User: How does an antibody grip a surface where charged lysines sit among tyrosines and aliphatic side chains? The target is a Bacteroides type II toxin-antitoxin system toxin of the RelE/ParE family.

Target: MARLKIVWTETATIVLRRILTFYRVRNGNSKYSRSIYTMINDVLKLVAKYPYIYKATSVPNIRVFHCDYFKVYYRVLEEYILVEAIFDTRQDPDKAPF

Starting Fv: VH: EVQLVQSGAEVKKPGSSVKVSCKASGGSFSQSLLSWVRQAPGQGLEWMGAIAPDIGIINYAQKFQGRVTITADESTSTAYMELSSLRSEDTAVYYCARFHNFRSGLAYWGQGTLVTVSS VL: NFMLTQPHSVSESPGKTVTISCTRSSGSIYDYHVQWYQQRPGSAPTTVIYEDNKRPSGVPDRFSGSIDSSSNSASLTISGLKTEDEADYYCQSQSNSPIGEVFGGGTKLTVL

Modelled complex:
Amino acid sequence: MARLKIVWTETATIVLRRILTFYRVRNGNSKYSRSIYTMINDVLKLVAKYPYIYKATSVPNIRVFHCDYFKVYYRVLEEYILVEAIFDTRQDPDKAPF
Amino acid sequence: EVQLVQSGAEVKKPGSSVKVSCKASGGSFSQSLLSWVRQAPGQGLEWMGAIAPDIGIINYAQKFQGRVTITADESTSTAYMELSSLRSEDTAVYYCARFHNFRSGLAYWGQGTLVTVSS
Amino acid sequence: NFMLTQPHSVSESPGKTVTISCTRSSGSIYDYHVQWYQQRPGSAPTTVIYEDNKRPSGVPDRFSGSIDSSSNSASLTISGLKTEDEADYYCQSQSNSPIGEVFGGGTKLTVL
């Protein structure tokens, strides 16, 4: 199976940057931010090759994986994987995007 | 059709190592996600680790970290699991299993390899 | 990280229905796909349910799977039991790490 390209929405990119910056500032170092960034990218490598390995949502072609406290939502498209949203599971679950 | 054929049974002494092979046929090996799962006599299934050869991802269960090494040789379509510092508790049937390309879960299983660690 | 708990054994008569539970100790069972594997003595496991409730080709429709978020559990239901259904059954779900699988402890089904 051919590996799909990974594309990020502007919204998901902004949210990820905010998460990484928050922990870098709060912790006074980049250790956690680097680990979560690496984990998300490693999972996206799997998703690019195995788009259906993770849990389906109620929205067709949108699936979700977890990295630590964060849900990462992605859409499976014909030629690429679109990272749609990142949600902090420690927030109100009614605010989840899918 | 995907088939996974494993190496034959082995008898090992405590403190030694064992290396089990898993040869894939009937599908693209380089695009596979392969897991190793063991089953001690009368016990349940226990996940050991997995490899996705062409993207360079390897992950081990914490219990086996430091003792298990999972590798792959794409030219021969063969994955390997090596377990070191063997103990009698490592006596088990060792399975390789492959994820399905279009769904979740372990869809294809090897026949299993019995490793007996005799005192 | 978490456990999947199954009853050790269940038994039922031919023609009847049995349900095998699989309870997740932490995190929501709904958030991760659940698979069910059948293992007959001396054989490798085979898939009877994937993605919570789907059957691979060749698995009879008397095998069904379900998820119950309120009890945080998955269930395998086998209706119209046949003696060939006597086997060990394992649930499996993904861990919260990038790659990782967790198996339930297994359930021995006896068809009396």
């Amino acid at each position: 199976m051919a590996r799909l390209k990974i594309v990020w929405t502007e919204t998901a990119t902004i949210v990820l940057r905010r998460i990484l910056t928050f922990y870098r500032v709060r912790n006074g170092n980049s250790k956690y931010s680097r680990s979560i960034y690496t984990m998300i990218n490693d999972v996206l490598k799997l998703v690019a090759k195995y788009p259906y390995i993770y849990k389906a949502t109620s929205v067709p072609n949108i699936r979700v994986f977890h990295c630590d406290y964060f849900k990462v939502y992605y859409r499976v498209l014909e030629e690429y994987i679109l990272v749609e949203a990142i949600f902090d599971t420690r927030q109100d679950p009614d605010k989840a995007p899918f | 059709e995907v088939q996974l054929v494993q190496s034959g049974a082995e008898v090992k002494k405590p403190g030694s190592s064992v290396k089990v092979s898993c040869k894939a046929s009937g599908g693209s090996f380089s695009q596979s996600l392969l897991s190793w799962v063991r089953q001690a006599p009368g016990q349940g299934l226990e996940w050991m680790g997995a490899i996705a050869p062409d993207i360079g991802i390897i992950n081990y269960a914490q219990k086996f970290q430091g003792r298990v090494t999972i590798t792959a040789d794409e030219s021969t379509s063969t994955a390997y699991m090596e377990l070191s510092s063997l103990r009698s508790e490592d006596t088990a049937v060792y399975y390789c299993a492959r994820f399905h390309n279009f769904r979740s879960g372990l869809a294809y299983w090897g026949q299993g390899t019995l490793v007996t660690v005799s005192s | 990280n978490f456990m999947l708990t199954q009853p050790h054994s269940v038994s039922e008569s031919p023609g009847k229905t049995v349900t095998i539970s699989c309870t997740r100790s932490s995190g929501s069972i709904y958030d991760y796909h659940v698979q069910w594997y059948q293992q007959r003595p001396g054989s490798a496991p085979t898939t009877v349910i994937y993605e919570d409730n789907k059957r691979p080709s060749g698995v009879p429709d008397r095998f069904s799977g379900s998820i119950d978020s309120s009890s945080n559990s998955a269930s395998l239901t086998i209706s119209g039991l046949k003696t060939e259904d006597e086997a060990d059954y394992y649930c499996q779900s993904q861990s919260n790490s990038p790659i990782g699988e967790v198996f339930g402890g297994g359930t021995k089904l006896t068809v009396l």

Expert: It has to cover nonpolar surface while compensating polar groups for the water they lose. Every structure and binding change here is predicted, not measured. Numbering is sequential along each chain, and antibody residues are marked heavy or light.

User: What's the likely effect of light Y32N?

Expert: Likely a large loss in binding. This CDR-L1 tyrosine only grazes target K55 and H66, yet with asparagine the antibody has no reliable placement. Such faint contacts don't explain the loss.

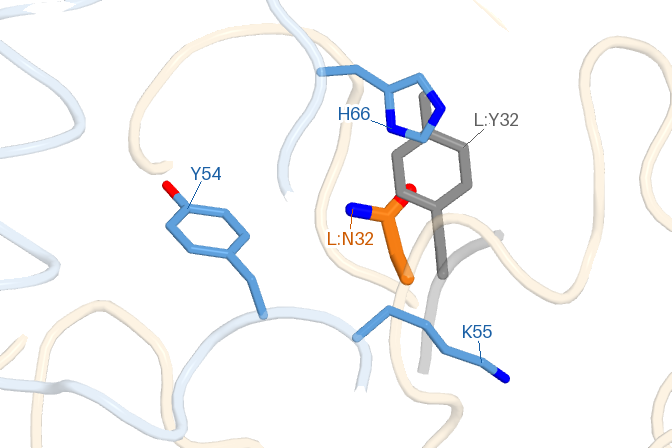
Light Y32N overlaid on the reference pose, with the old side chain gray, the new orange, and target Y54, K55 and H66 blue. Throughout, dashed lines are the polar contacts of just the one model drawn; a bond that most other predictions lack is treated as absent in the text.

User: Does light E51V undermine what the reference, our best design so far, does well?

Expert: Yes, predicted binding falls sharply. The CDR-L2 glutamate just brushes target Y52, and valine leaves the complex uncertain. Its charge or polarity may matter more than that contact suggests.

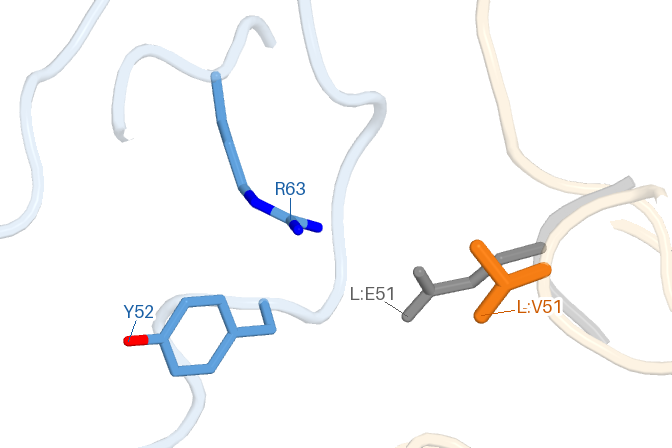
Light E51V overlaid on the reference pose, near target Y52 and R63.

User: What's the predicted effect of light Y32D/Q94V?

Expert: Negative, strongly. Light Q94 in CDR-L3 hydrogen-bonds to the target I53 backbone and rests against Y54. Valine's side chain cannot make that bond, but the light Y32 ring goes too. No dependable pose emerges, and neither change can be blamed alone.

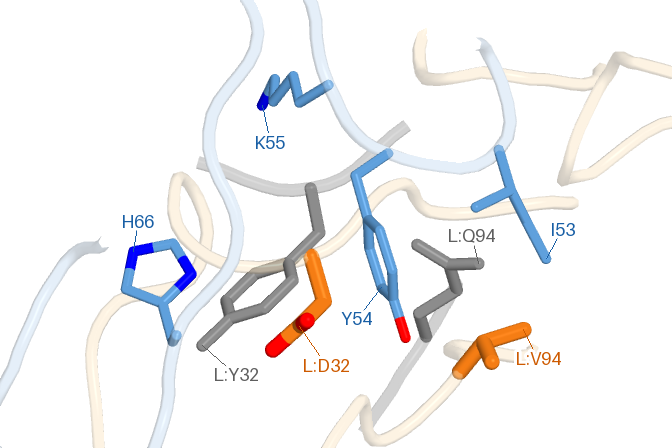
Light Y32D/Q94V with target I53, Y54, K55 and H66.

User: Is binding lower or higher after light D52M?

Expert: Much lower, as modelled. This CDR-L2 aspartate forms a salt bridge with target K55. Methionine offers no countercharge, which may be why the variant finds no convincing fit.

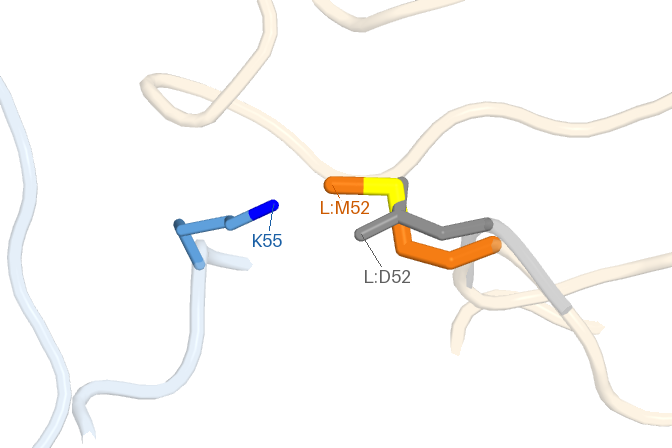
Light D52M overlaid on the reference pose, beside target K55.

User: Is heavy Q31D predicted to strengthen or weaken binding?

Expert: To strengthen it, and this becomes the reference. The CDR-H1 glutamine lies against target M1 and K49, with a backbone hydrogen bond to Y50. Aspartate gives those up, keeps a hydrogen bond to the M1 backbone and forms a salt bridge with K49. The charge pairing plausibly outweighs the lost packing.

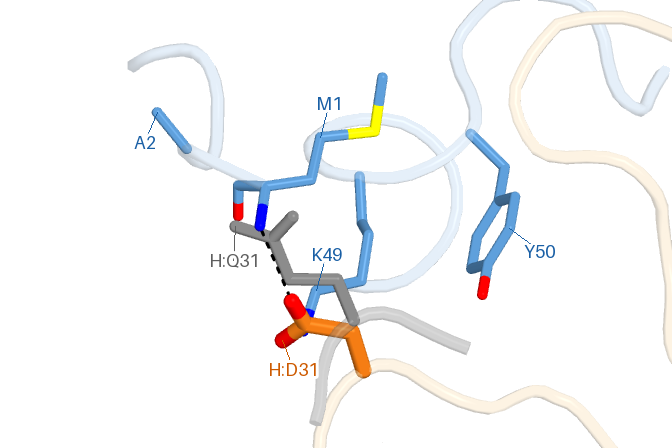
Heavy Q31D with target M1, K49 and Y50.

User: What's the likely effect of light Y30L/Y32W?

Expert: Likely a large loss. In the reference, both tyrosines hydrogen-bond through their backbones to target K55, and light Y32 leans on target H66. The variant cannot be placed reliably. New side-chain shapes could disturb the loop's backbone, though this step doesn't separate them.

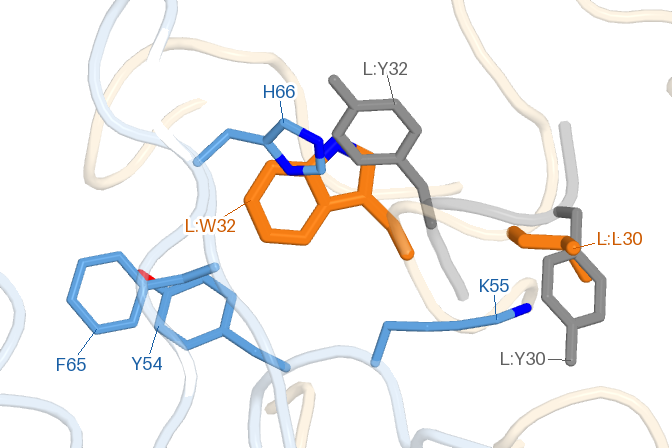
Light Y30L/Y32W overlaid on the reference pose, near target Y54, K55, F65 and H66.

User: Does light E51Q undermine the reference?

Expert: Yes, expected binding drops. Glutamate sits at the fringe of target Y52 and R63, while glutamine holds no lasting contact. Since the two are similar in size, lost attraction to the arginine is a reasonable inference, and it fits the valine result too.

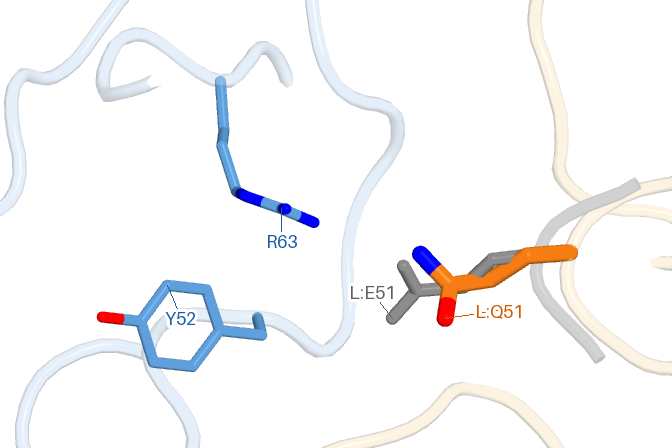
Light E51Q with target Y52 and R63.

User: What's the computed effect of light D31E?

Expert: Negative. The CDR-L1 aspartate sits against target H66 and pairs with K71. Glutamate keeps the charge but only skims those residues and K55, so its extra methylene seems to spoil the geometry. Heavy L33 and light I99 also lose contacts.

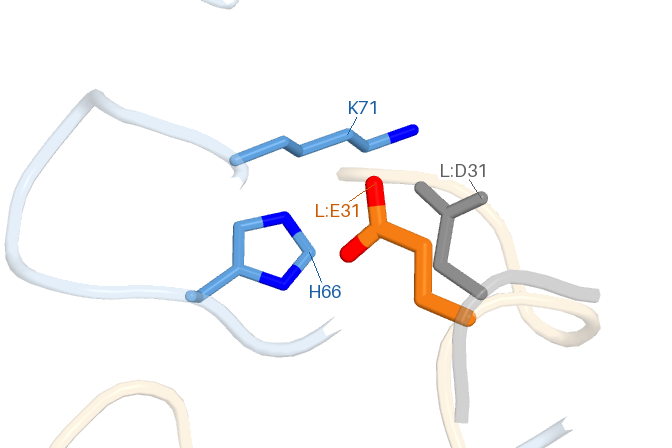
Light D31E with target H66 and K71.

User: Is binding lower or higher after light D31L?

Expert: Far lower in the prediction, with no trustworthy pose. Leucine cannot replace the salt bridge to target K71. Together with glutamate, it suggests that this position needs both negative charge and short reach.

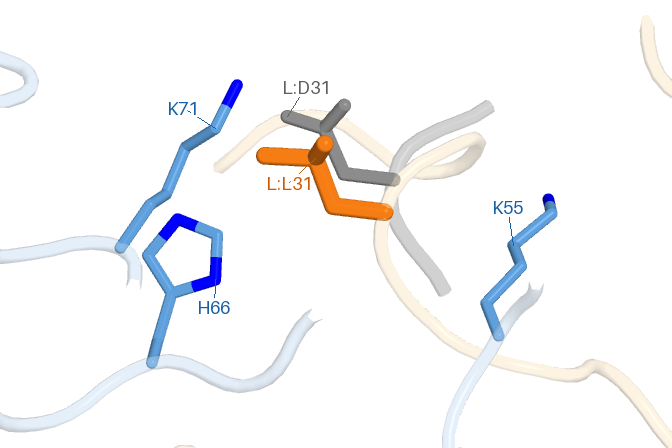
Light D31L with target K55, H66 and K71.

User: Is light H33W predicted to strengthen or weaken binding?

Expert: Neither, so the reference stands. The CDR-L1 histidine touches target K55 and hydrogen-bonds to the A56 backbone. Tryptophan loses that bond but covers Y54 as well as K55, apparently an even trade.

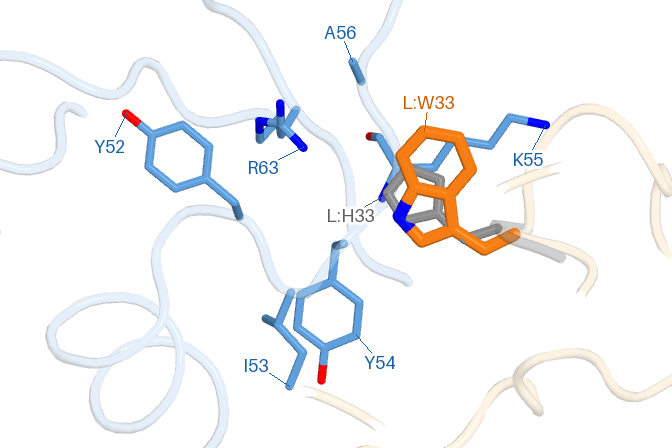
Light H33W with target Y54, K55 and A56.

User: What's the likely effect of heavy F102Y/light H33Y?

Expert: Likely a gain, and both changes carry forward. Heavy 102 in CDR-H3 lies against target M1 with either ring. Light Y33 gives up the bond to target A56 and covers Y54 and K55, as tryptophan does, but also hydrogen-bonds to R63. That bond is an appealing explanation, although neither change is tested alone.

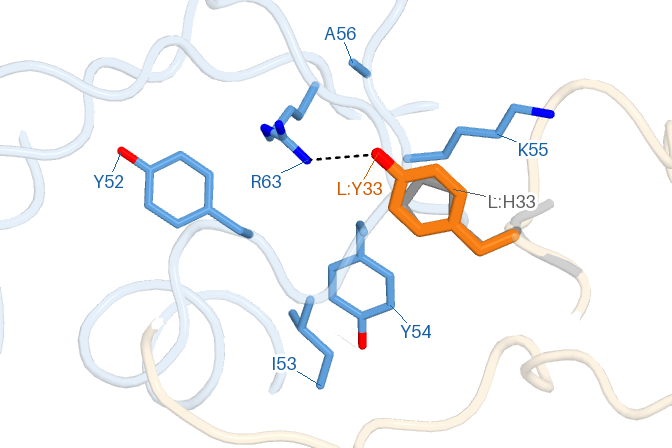
Light H33Y with target Y54, K55, A56 and R63.

User: Does light D52Y/S97D undermine the reference?

Expert: Yes, severely, by prediction. Tyrosine removes the charge that pairs with target K55, while aspartate adds one in CDR-L3, where serine hardly reaches target Y54. The resulting pose is uncertain. The loss echoes light D52M, but either change could contribute.

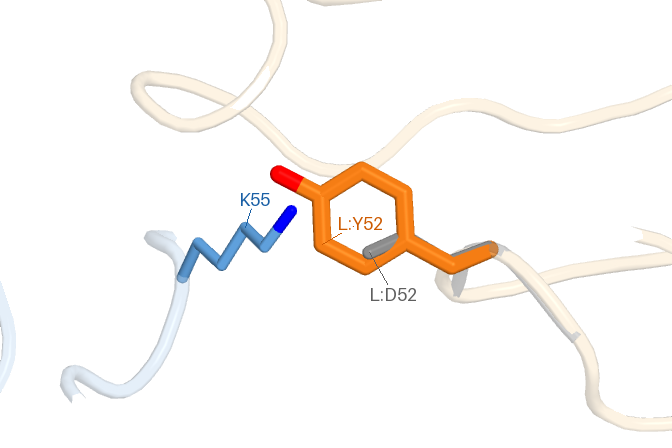
Light D52Y overlaid on the reference pose, beside target K55.

User: What's the modelled effect of heavy L33I?

Expert: Neutral, so leucine stays. Both isomers give CDR-H1 a nonpolar contact with target Y50, which seems to tolerate either branching pattern.

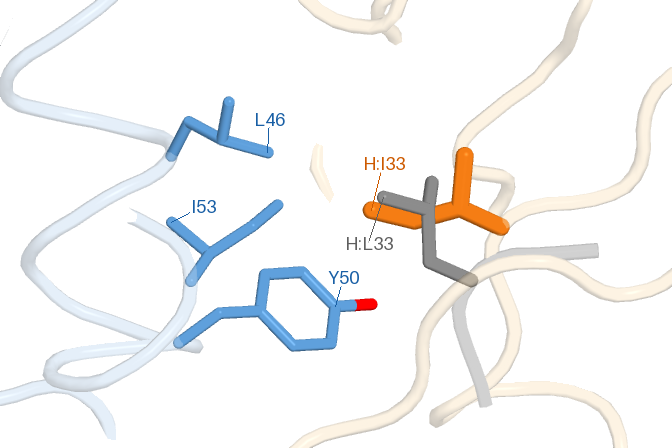
Heavy L33I with target L46, Y50 and I53.

User: Is binding lower or higher after light I99L?

Expert: Predicted higher, and leucine joins the reference. Either side chain in CDR-L3 meets target L46. The differences appear in CDR-H2: heavy I55 leaves target R3 for K45 and Y50, and heavy I57 gains target D42. Moving the branch may let the heavy chain settle better along that helix.

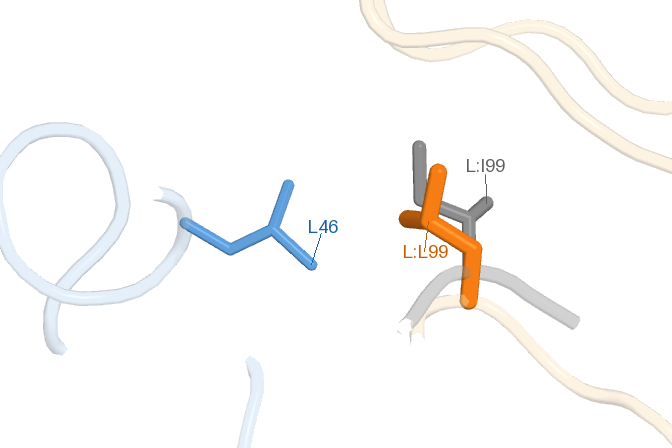
Light I99L with target L46.

User: Is light N96Y predicted to strengthen or weaken binding?

Expert: To weaken it. This CDR-L3 asparagine nestles against target H66 and D68, hydrogen-bonding to the D68 backbone through both its side chain and its backbone. Tyrosine keeps only the H66 contact, and light Y32 loses its bond to target K55. The ring probably cannot reproduce that compact polar fit.

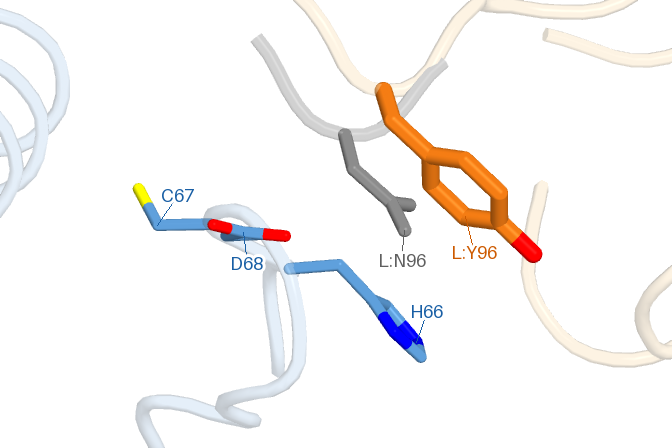
Light N96Y with target H66, C67 and D68.

User: What's the likely effect of heavy D31L/light D52W?

Expert: Likely a large loss. The salt bridges to target K49 and K55 both disappear. Leucine finds no stable partner, and tryptophan merely lies against K55. Nonpolar bulk seems a poor substitute for charge pairing, though each change's share is unknown.

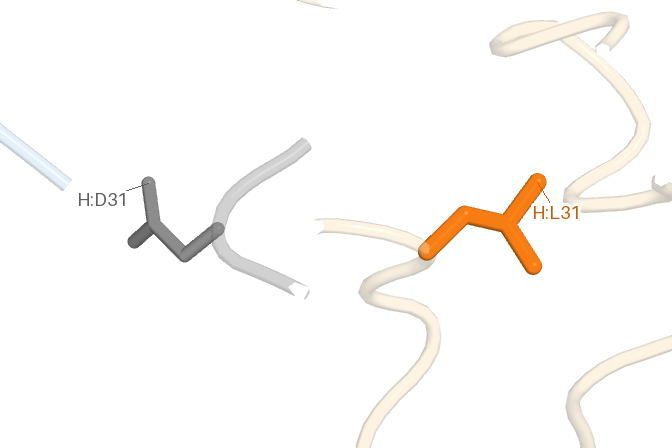
Heavy D31L with the reference overlaid on the new pose and no target residue close enough to draw.

User: Does heavy I57H/Y102L undermine the reference?

Expert: Yes, computed binding falls. Heavy I57 spans target D42, K45 and L46, whereas histidine reaches only D42. Heavy Y102 covers target M1 and Y50, whereas leucine just grazes M1 and Y52. New contacts from heavy N101 and S104 apparently don't compensate, and either change could be responsible.

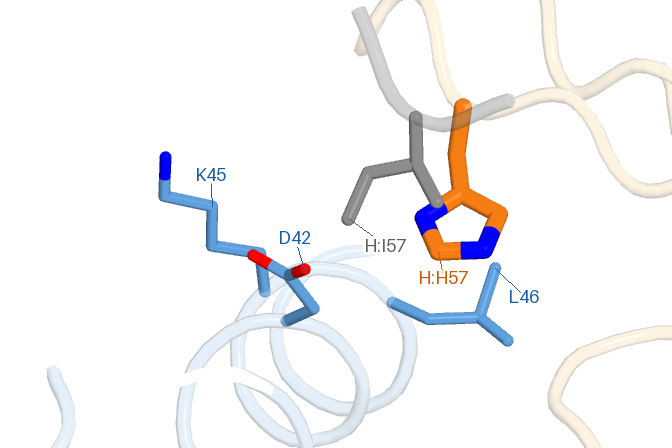
Heavy I57H with target D42, K45 and L46.

User: Which design ranks highest overall?

Expert: The one carrying heavy Q31D/F102Y and light H33Y/I99L. Its predicted binding is far better than the start's, and its interface is modelled with confidence.

Final Fv: VH: EVQLVQSGAEVKKPGSSVKVSCKASGGSFSDSLLSWVRQAPGQGLEWMGAIAPDIGIINYAQKFQGRVTITADESTSTAYMELSSLRSEDTAVYYCARFHNYRSGLAYWGQGTLVTVSS VL: NFMLTQPHSVSESPGKTVTISCTRSSGSIYDYYVQWYQQRPGSAPTTVIYEDNKRPSGVPDRFSGSIDSSSNSASLTISGLKTEDEADYYCQSQSNSPLGEVFGGGTKLTVL

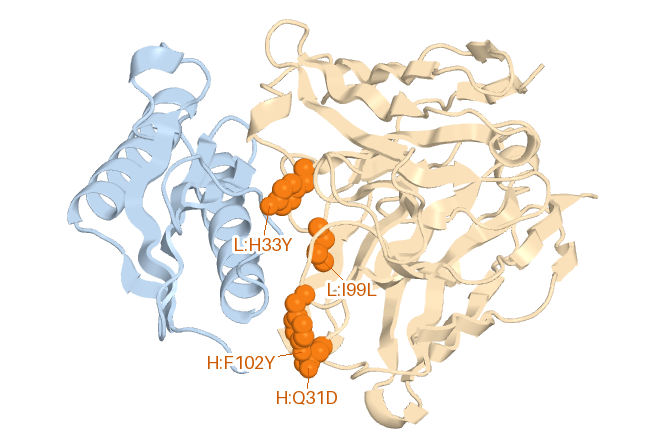
The whole final complex, with the target pale blue, the antibody pale orange and the changed side chains as orange spheres.

User: What does this target want from a binder?

Expert: The predictions favor aspartates facing its lysines: heavy D31 and D54 at target K49, light D52 at target K55, and light D31 at target K71. They favor aliphatic side chains around target L46 and Y50, supplied by heavy L33, I55 and I57 and light L99, with the ring of heavy Y102 alongside. Heavy D54 and I55 are never varied, so their roles rest on contacts alone.

From target I53 to K55 and R63 to D68, the favored design combines rings with hydrogen bonds, through light Y30, Y32, Y33, Q94 and N96.

The predictions argue against making the lysine-facing aspartates hydrophobic, lengthening light D31, or putting a bulky ring at light 96. They also favor keeping light Y32 and E51, where replacement is costly even though the starting contacts look faint.